# Substitutions in a nanobody against L-rhamnose mutarotase

The target was L-rhamnose mutarotase from Microbacteriaceae.

Target sequence: MRVALHSMIIGGAVEGYVTHHADIPEELRVLFREAGIADWTIWRSGLHLFHLVECDDFAHAMSIVQPHPANERWQRNIGRFVDGFFGPDGEVAFSPIERVWSMKGQLSGSE

Starting nanobody, numbered sequentially along the chain: QVQLVESGGGLVQAGGSLRLSCAASGFTFENGITAWFRRAPGKEREFVAAIITARGSTYYADSVKGRFTISRDHAKNTVSLQMNSLRPEDTAVYYCAATENHFINIPKESDYKYWGQGTRVTVSA

Predicted complex (target, then binder):
């Protein structure tokens, strides 16, 4: 499945975020793979970050990743640049944003 | 080792004000998310307010919006909750909670790793 997320960088922190995120720790990459995350891509427009996560089950994957010590160490490192995540209603929440349309989804009639 | 300690609770008449403070050791309020939760007698613990500490972005439960203000003091490494126009239904034990994990649902108490022991606020009619 593919999941979209929206997060923000703190004003003035773009360079710091991009530099620190260019090469994430191997322990975190291994954790993502073991949690069933096949890929995680991040795009930036101004202070806005848009994420595409490819995984088997996002809720299950995050239940493994979220409490793991490797993620906690990473969050301490990157957290000074981050202003949080935004859900489908624009509220601050770590929650997938709404998929409005998918070309593959329309053609296949599902997924 | 992380410790959070709340202070500033007490007895106050309806319409009055109190200021709660949360001090941390082993944790810096420069990163992550800090929140106040409260438990009224006979009820489940509920979200009150949160601050994303790096930017200072704030979020409030509807029941307290416009009356309570959450803020952070970088120099003192404290987070405060200014409570104005208090009502008897604000009577509760108030807890400070914190996490460095941004992969959380802000109102969801189970997503916070560190908790204080609580401070009692009683609002008399």
């Amino acid at each position: 499945m593919r999941v979209a997320l929206h997060s923000m960088i703190i004003g003035g922190a773009v360079e710091g975020y991009v530099t620190h995120h260019a090469d994430i720790p191997e322990e975190l990459r291994v954790l993502f793979r073991e949690a069933g995350i096949a890929d995680w891509t991040i795009w930036r427009s101004g202070l806005h970050l848009f994420h595409l996560v490819e995984c088997d089950d996002f809720a299950h994957a995050m239940s493994i990743v979220q409490p793991h010590p490797a993620n906690e160490r990473w969050q301490r490192n990157i957290g000074r640049f981050v202003d949080g995540f935004f859900g489908p209603d624009g509220e601050v929440a770590f929650s997938p944003i709404e998929r409005v349309w998918s070309m593959k989804g329309q053609l296949s009639g599902s997924e | 080792q992380v410790q959070l300690v709340e202070s500033g609770g007490g007895l106050v008449q309806a319409g009055g004000s109190l200021r709660l403070s949360c001090a941390a050791s082993g944790f810096t309020f420069e990163n992550g998310i800090t929140a106040w939760f409260r438990r009224a007698p006979g009820k489940e613990r509920e979200f009150v307010a949160a601050i994303i500490t790096a930017r200072g972005s704030t979020y409030y439960a509807d029941s307290v919006k416009g009356r309570f203000t959450i803020s952070r003091d970088h120099a003192k490494n404290t987070v405060s909750l200014q409570m104005n126009s208090l009502r008897p239904e604000d009577t509760a034990v108030y807890y400070c909670a914190a996490t460095e994990n941004h992969f959380i649902n802000i109102p969801k108490e189970s997503d916070y790793k560190y908790w204080g022991q609580g401070t009692r606020v009683t609002v008399s009619a």

All structures and binding outcomes here were computed, not measured.

## H to F at position 102

Changing H to F at position 102, in CDR3, improved the modelled interface. The histidine had rested against target G79 and V82 and hydrogen bonded to Q75. Phenylalanine gave up the side-chain bond, kept a backbone bond to Q75, and settled against V82, G84 and F85. This largely nonpolar patch seemed to value a hydrophobic ring above the lost bond. The variant became the current lead.

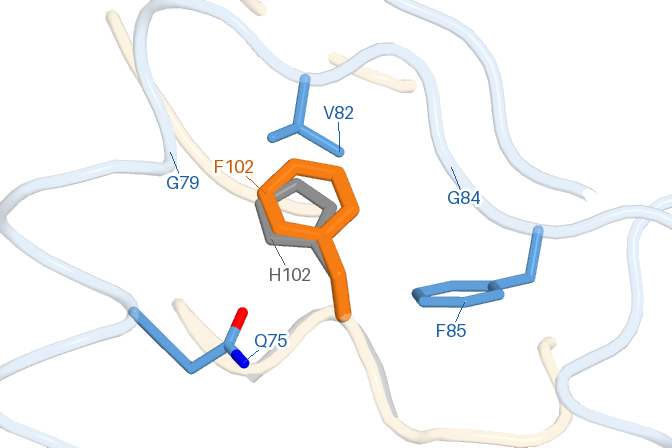
H to F at position 102, with the old side chain in gray, the new one in orange, and target Q75, G79, V82, G84 and F85 in blue. Each close-up shows one of several predicted models, with close polar atoms joined by dashes; the text goes by what most predictions agree on, which may be fewer bonds.

## A to P at position 54, E to Y at position 100

Pairing A to P at position 54 with E to Y at position 100 left predicted binding about the same. In CDR2, proline met target R80, whereas alanine had met I10. In CDR3, tyrosine lost the glutamate's salt bridge to target R76 but lay against both R76 and E72. New hydrogen bonds from binder N31 and Y114 may have helped offset that loss. Neither substitution was kept.

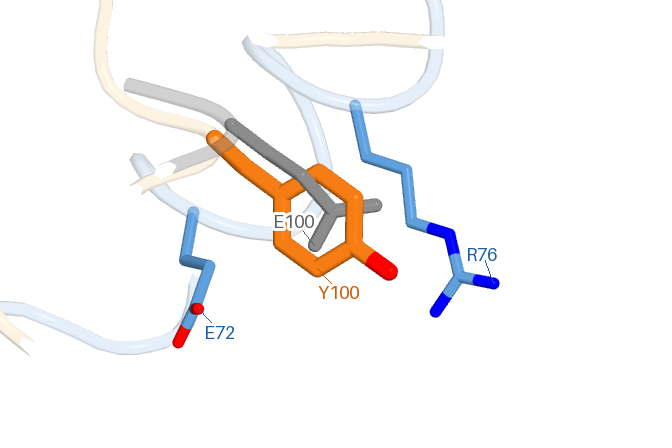
E to Y at position 100, beside target E72 and R76.

## N to H at position 101

A large predicted loss followed from N to H at position 101. The asparagine had hydrogen bonded to the backbone of target Q66. With histidine, the nanobody could not be placed reliably on the target, so there were no new contacts to interpret. The bulkier ring may have been unable to fit where the small amide had bonded. The current lead kept N101.

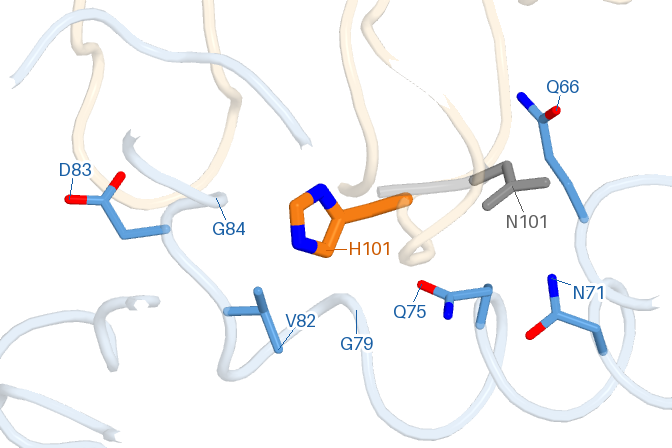
N to H at position 101, overlaid on the earlier design's pose near target Q66, N71 and Q75.

## R to K at position 55, Y to W at 59, N to H at 101

Combining R to K at position 55, Y to W at position 59 and N to H at position 101 produced a far poorer predicted binder, which was set aside. In the current lead, R55 formed a salt bridge with target D83 and Y59 touched target V92. The variant had no dependable bound structure. Since H101 had done similar damage alone, the result said little about either CDR2 substitution.

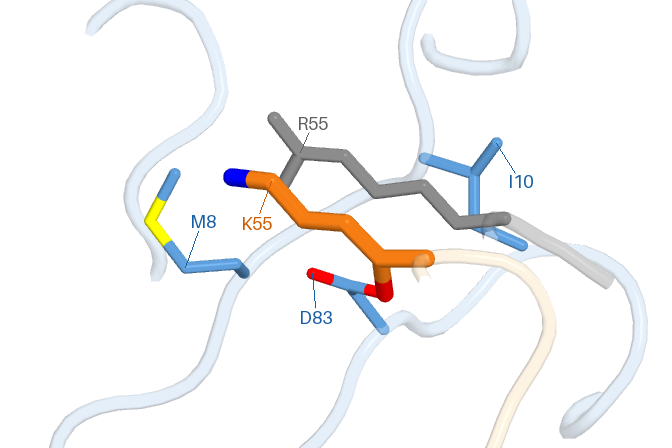
R to K at position 55, with target M8, I10 and D83.

## N to S at position 31, E to W at 100, F to Y at 102

The modelled interface held level with N to S at position 31, E to W at position 100 and F to Y at position 102. The shorter serine in CDR1 largely withdrew from target G79 and R80, and tryptophan stayed against R76 without a salt bridge. Tyrosine preserved the phenylalanine's contacts and added a hydrogen bond to the backbone of target V82. Gains and losses may have cancelled, and the current lead stood.

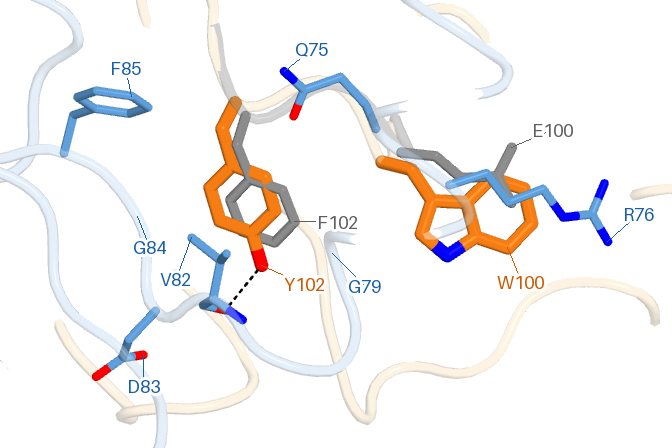
F to Y at position 102 and E to W at position 100, among target Q75, R76, V82, G84 and F85.

## D to N at position 111

Substituting D to N at position 111 made no real difference to predicted binding. Both side chains only grazed target Q66, so the negative charge at this peripheral CDR3 position probably mattered little. D111 stayed.

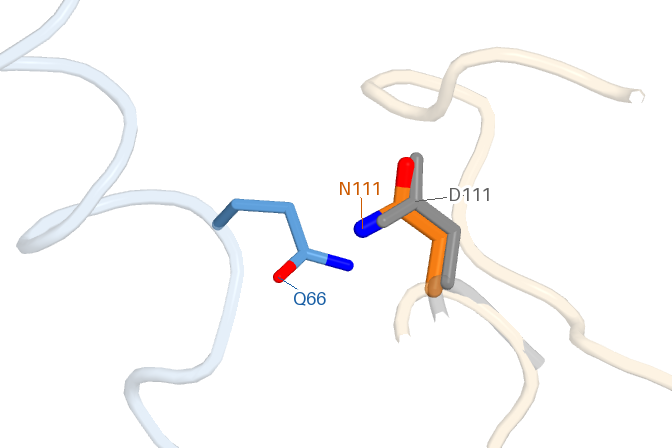
D to N at position 111, near target Q66.

## F to L at position 103

With F to L at position 103, the modelled interface deteriorated. Phenylalanine had occupied a mostly hydrophobic pocket lined by target W40, M62, V65, N71, F85 and F94. Of those, leucine reached only F85 and F94, and a new hydrogen bond from its backbone to Q66 apparently did not make up for the emptier pocket. The current lead retained F103.

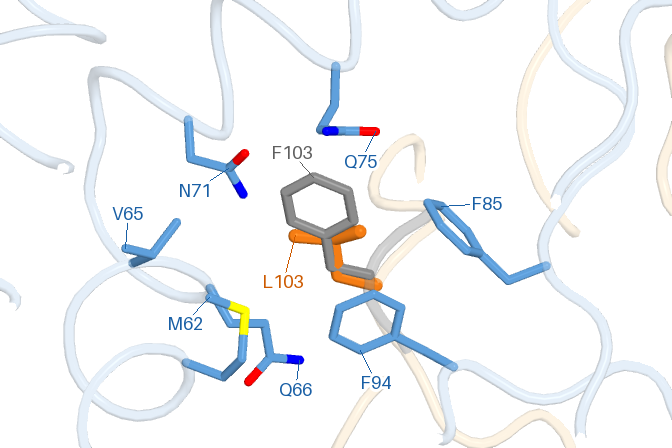
F to L at position 103, with target M62, V65, Q66, N71, F85 and F94.

## R to S at position 55, P to K at position 107

Together, R to S at position 55 and P to K at position 107 brought a large predicted gain. Serine replaced the salt bridge to target D83 with a hydrogen bond and also nestled against I10. Neither residue at binder position 107 made lasting contact with the target. Elsewhere, binder N101, F103 and N105 gained packing against target Q66, Q75 and A93 respectively, while binder K113 lost its packing against E72. A short side chain at 55 may have let the loops seat more closely. Both substitutions entered the current lead.

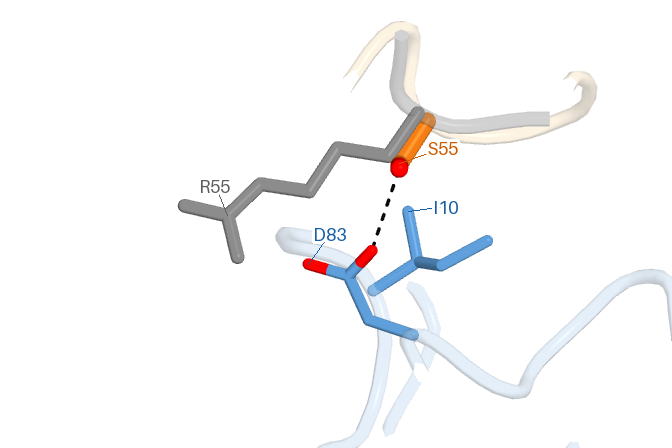
R to S at position 55, beside target I10 and D83.

## S to R at position 55

The reverse substitution, S to R at position 55, gave a much poorer predicted binder. Arginine recovered the salt bridge with target D83 but lost the contact with I10. Because binder K107 remained in place, this variant isolated position 55 and pointed to serine as the main source of the preceding gain. Fit seemed to count for more than charge pairing here, and S55 was retained.

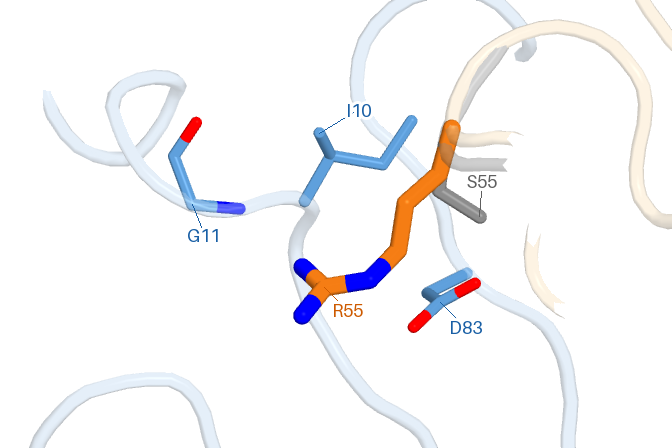
S to R at position 55, with target I10, G11 and D83.

## I to N at position 52, S to I at 55, N to Q at 101

The modelled interface deteriorated sharply under I to N at position 52, S to I at position 55 and N to Q at position 101. No trustworthy pose emerged, and the variant was dropped. Binder I52 and S55 had both engaged target D83, and isoleucine at 55 could not supply serine's hydrogen bond. Glutamine lengthened the side chain that had reached the backbone of target Q66. Any of these could have been responsible.

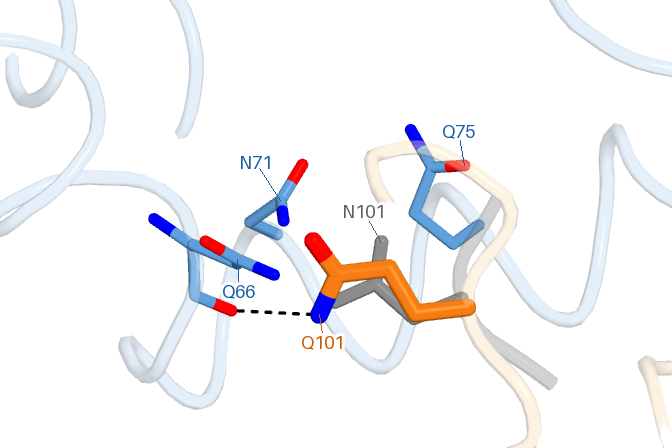
N to Q at position 101, with target Q66, N71 and Q75.

## A to K at position 54

Predicted binding was essentially unchanged by A to K at position 54. Alanine had only skimmed target I10, G79 and R80. Lysine made firmer contact with I10, while binder N31 lost its packing against G79. The position seemed to have room for a long side chain without rewarding it, and A54 remained.

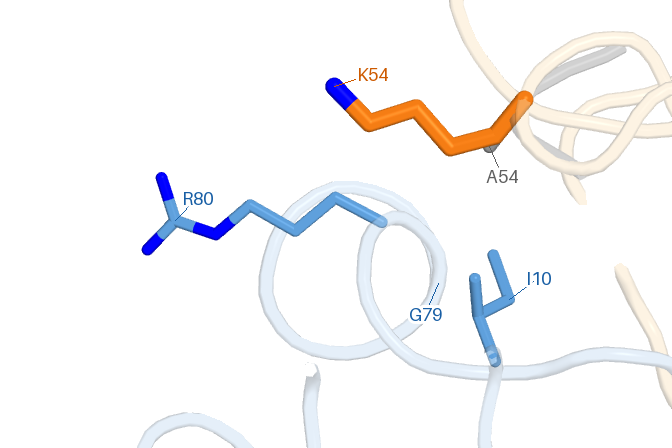
A to K at position 54, near target I10, G79 and R80.

## N to T at position 31, F to I at position 103

Neither a predicted gain nor a loss came of N to T at position 31 with F to I at position 103. Threonine still lay against target G79 and R80 but lacked the hydrogen bond to the R80 backbone. Isoleucine touched target Q66 and F94, giving up W40, N71, Q75 and F85. The contacts did not explain why this was tolerated when leucine at 103 had not been. The current lead was unchanged.

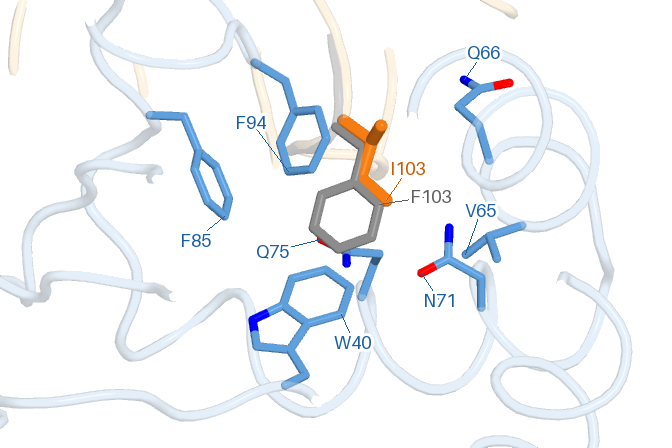
F to I at position 103, with target W40, Q66, N71, Q75, F85 and F94.

## A to E at position 54, I to M at 104, I to Y at 106

A variant carrying A to E at position 54, I to M at position 104 and I to Y at position 106 showed a large predicted loss and was not kept. Binder I104 and I106 had paired backbone to backbone with target F94 and V92. Methionine preserved its bond, but tyrosine lost the one to V92 while still touching that residue. Glutamate reached target I10 and R80, and binder F103 slipped from Q75. The broken backbone pairing was a plausible cause, though no substitution was tested alone.

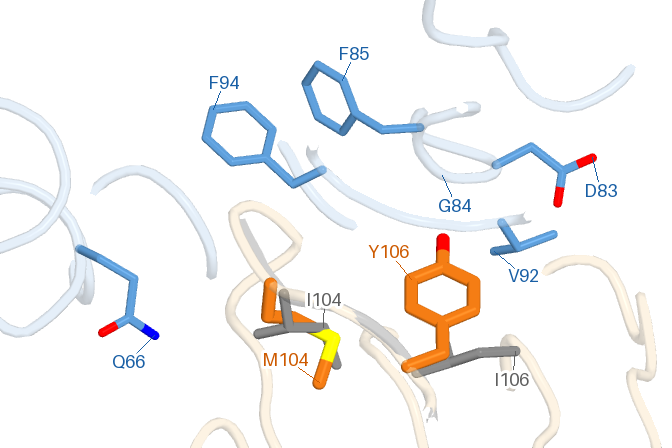
I to M at position 104 and I to Y at position 106, with target F85, V92 and F94.

## E to Y at position 100, F to W at 103, K to R at 107

E to Y at position 100, F to W at position 103 and K to R at position 107 yielded a better predicted binder. Tryptophan kept the phenylalanine's partners and extended to target F32, M62, V65 and Q66, with its backbone also bonding to Q66. Tyrosine lay against target R76 as glutamate had, and R107 found no consistent partner.

Nearby, binder N31 gained a hydrogen bond to the backbone of target R76, while binder N101 and F102 lost some packing. Fuller occupation of the hydrophobic pocket was a reasonable explanation, but the credit belonged to the combination. All three substitutions passed into the current lead.

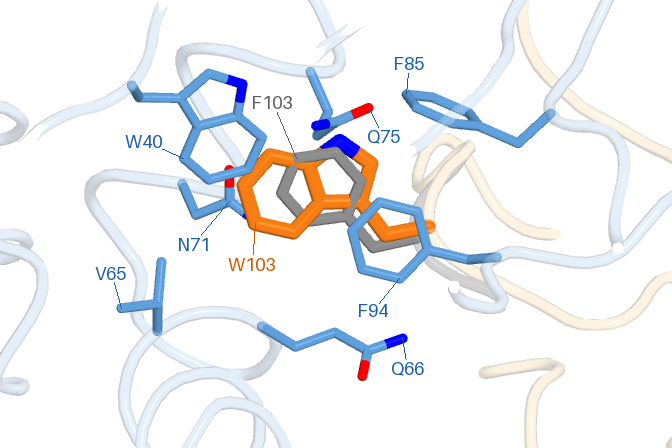
F to W at position 103, among target W40, V65, Q66, N71, Q75, F85 and F94.

## S to N at position 57, F to L at position 102

Making S to N at position 57 alongside F to L at position 102 caused a predicted loss. Asparagine maintained serine's hydrogen bond to target D83. Leucine held on to target Q75, G79 and V82 but fell short of F85, and binder N31 lost its packing against R80. Histidine at 102 had also missed F85, which suggested that reaching it was useful, although N57 could have contributed to the loss. Neither substitution was carried forward.

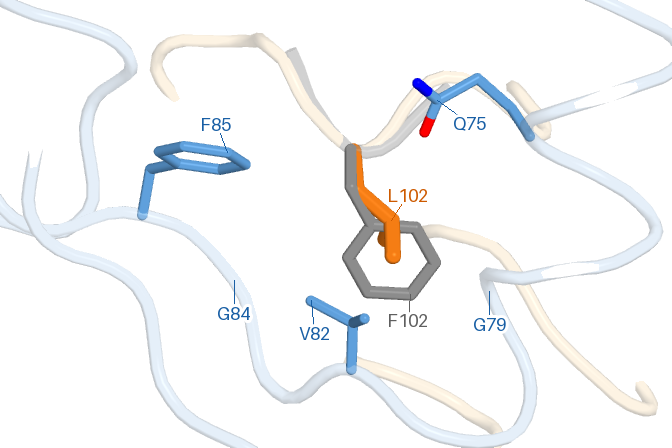
F to L at position 102, with target Q75, G79, V82, G84 and F85.

## Y to F at position 100, F to W at 102, W to Y at 103

After Y to F at position 100, F to W at position 102 and W to Y at position 103, the modelled interface deteriorated severely. Phenylalanine stayed on target R76, and tryptophan spread further, onto Q75, D83 and G84. Tyrosine hydrogen bonded to target Q75 but no longer packed against F32, V65 or Q66.

Contacts remained plentiful and did not readily account for so large a drop. Crowding at 102 or a hydroxyl in the hydrophobic pocket may have played a part. The current lead stayed as it was.

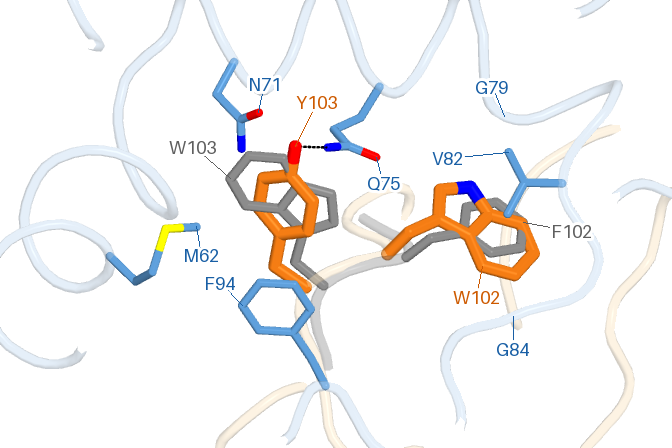
W to Y at position 103 and F to W at position 102, with target M62, N71, Q75, V82, G84 and F94.

## N to G at position 101, W to F at 103, Y to F at 112

The nanobody became a poorer predicted binder with N to G at position 101, W to F at position 103 and Y to F at position 112. Glycine had no side chain to bond to the backbone of target Q66, and phenylalanine no longer reached F32 or M62. Position 112 made no persistent target contact either way. Unlike the variants with H101 or Q101, this one still had a defined pose, hinting that extra bulk at 101 was more disruptive than a missing side chain. It was not adopted.

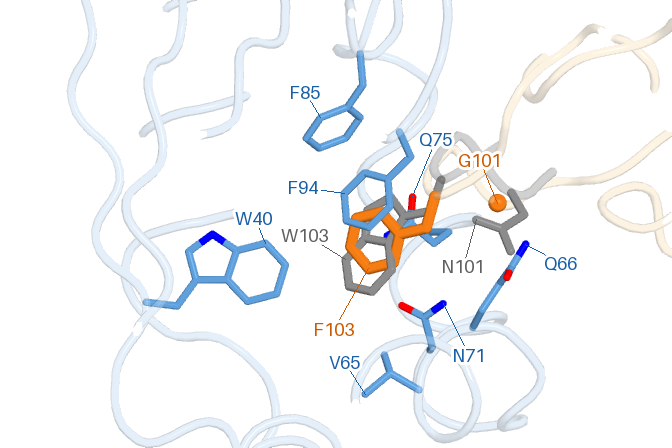
W to F at position 103 and N to G at position 101, with target W40, V65, Q66, Q75 and F94.

## N to W at position 31, Y to L at 100, W to L at 103

N to W at position 31, Y to L at position 100 and W to L at position 103 added up to a predicted loss. Tryptophan lay across target Q75, R76, G79 and R80 but lacked asparagine's hydrogen bonds to the target backbone. Binder L100 scarcely reached R76, and L103 met only Q66, F85 and F94 in the pocket. Broader packing in CDR1 apparently could not repay those losses, and the substitutions were discarded.

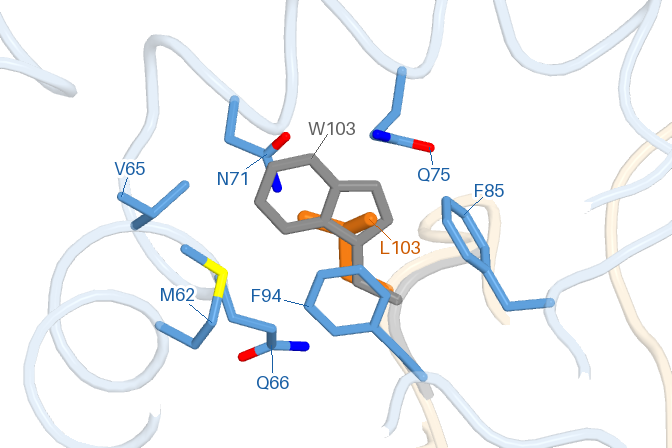
W to L at position 103, with target M62, V65, Q66, N71, F85 and F94.

## The final design and what the predictions favored

The best design overall was the variant that introduced Y100, W103 and R107 while carrying S55 and F102 forward. It was a far better predicted binder than the starting nanobody, and its interface was modelled with confidence.

Final sequence: QVQLVESGGGLVQAGGSLRLSCAASGFTFENGITAWFRRAPGKEREFVAAIITASGSTYYADSVKGRFTISRDHAKNTVSLQMNSLRPEDTAVYYCAATYNFWINIRKESDYKYWGQGTRVTVSA

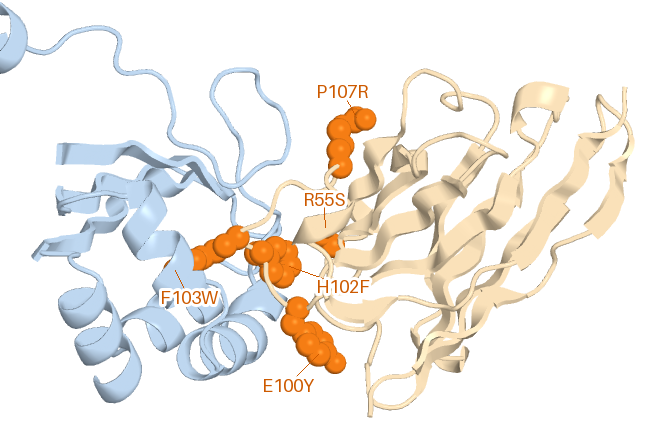
The whole final complex, with the target in pale blue, the binder in pale orange, and side chains that differ from the start as orange spheres.

CDR3 carried most of the interface. The predictions favored phenylalanine at binder position 102, against target V82 and F85, with tyrosine tolerated in one combination. At 103, the best combination placed tryptophan in the pocket around target W40, M62 and F94. Beside these rings, the models preferred a compact asparagine at 101, bonded to the backbone of target Q66, and intact backbone pairing from binder positions 104 and 106 to target F94 and V92.

In CDR2, the clearest predicted preference was for a small, polar serine at 55, which joined binder I52 and S57 around target D83. In CDR1, N31 bonded to the backbone of the target helix bearing R76 and R80. That position appeared more forgiving, as did binder positions 54, 100 and 111.

The predictions argued against arginine at 55 despite its salt bridge, against larger side chains at 101, and against leucine at 103, although isoleucine there was tolerated alongside T31. Variants containing L102, Y106, or W102 with Y103 also fared worse, with the blame shared among their substitutions.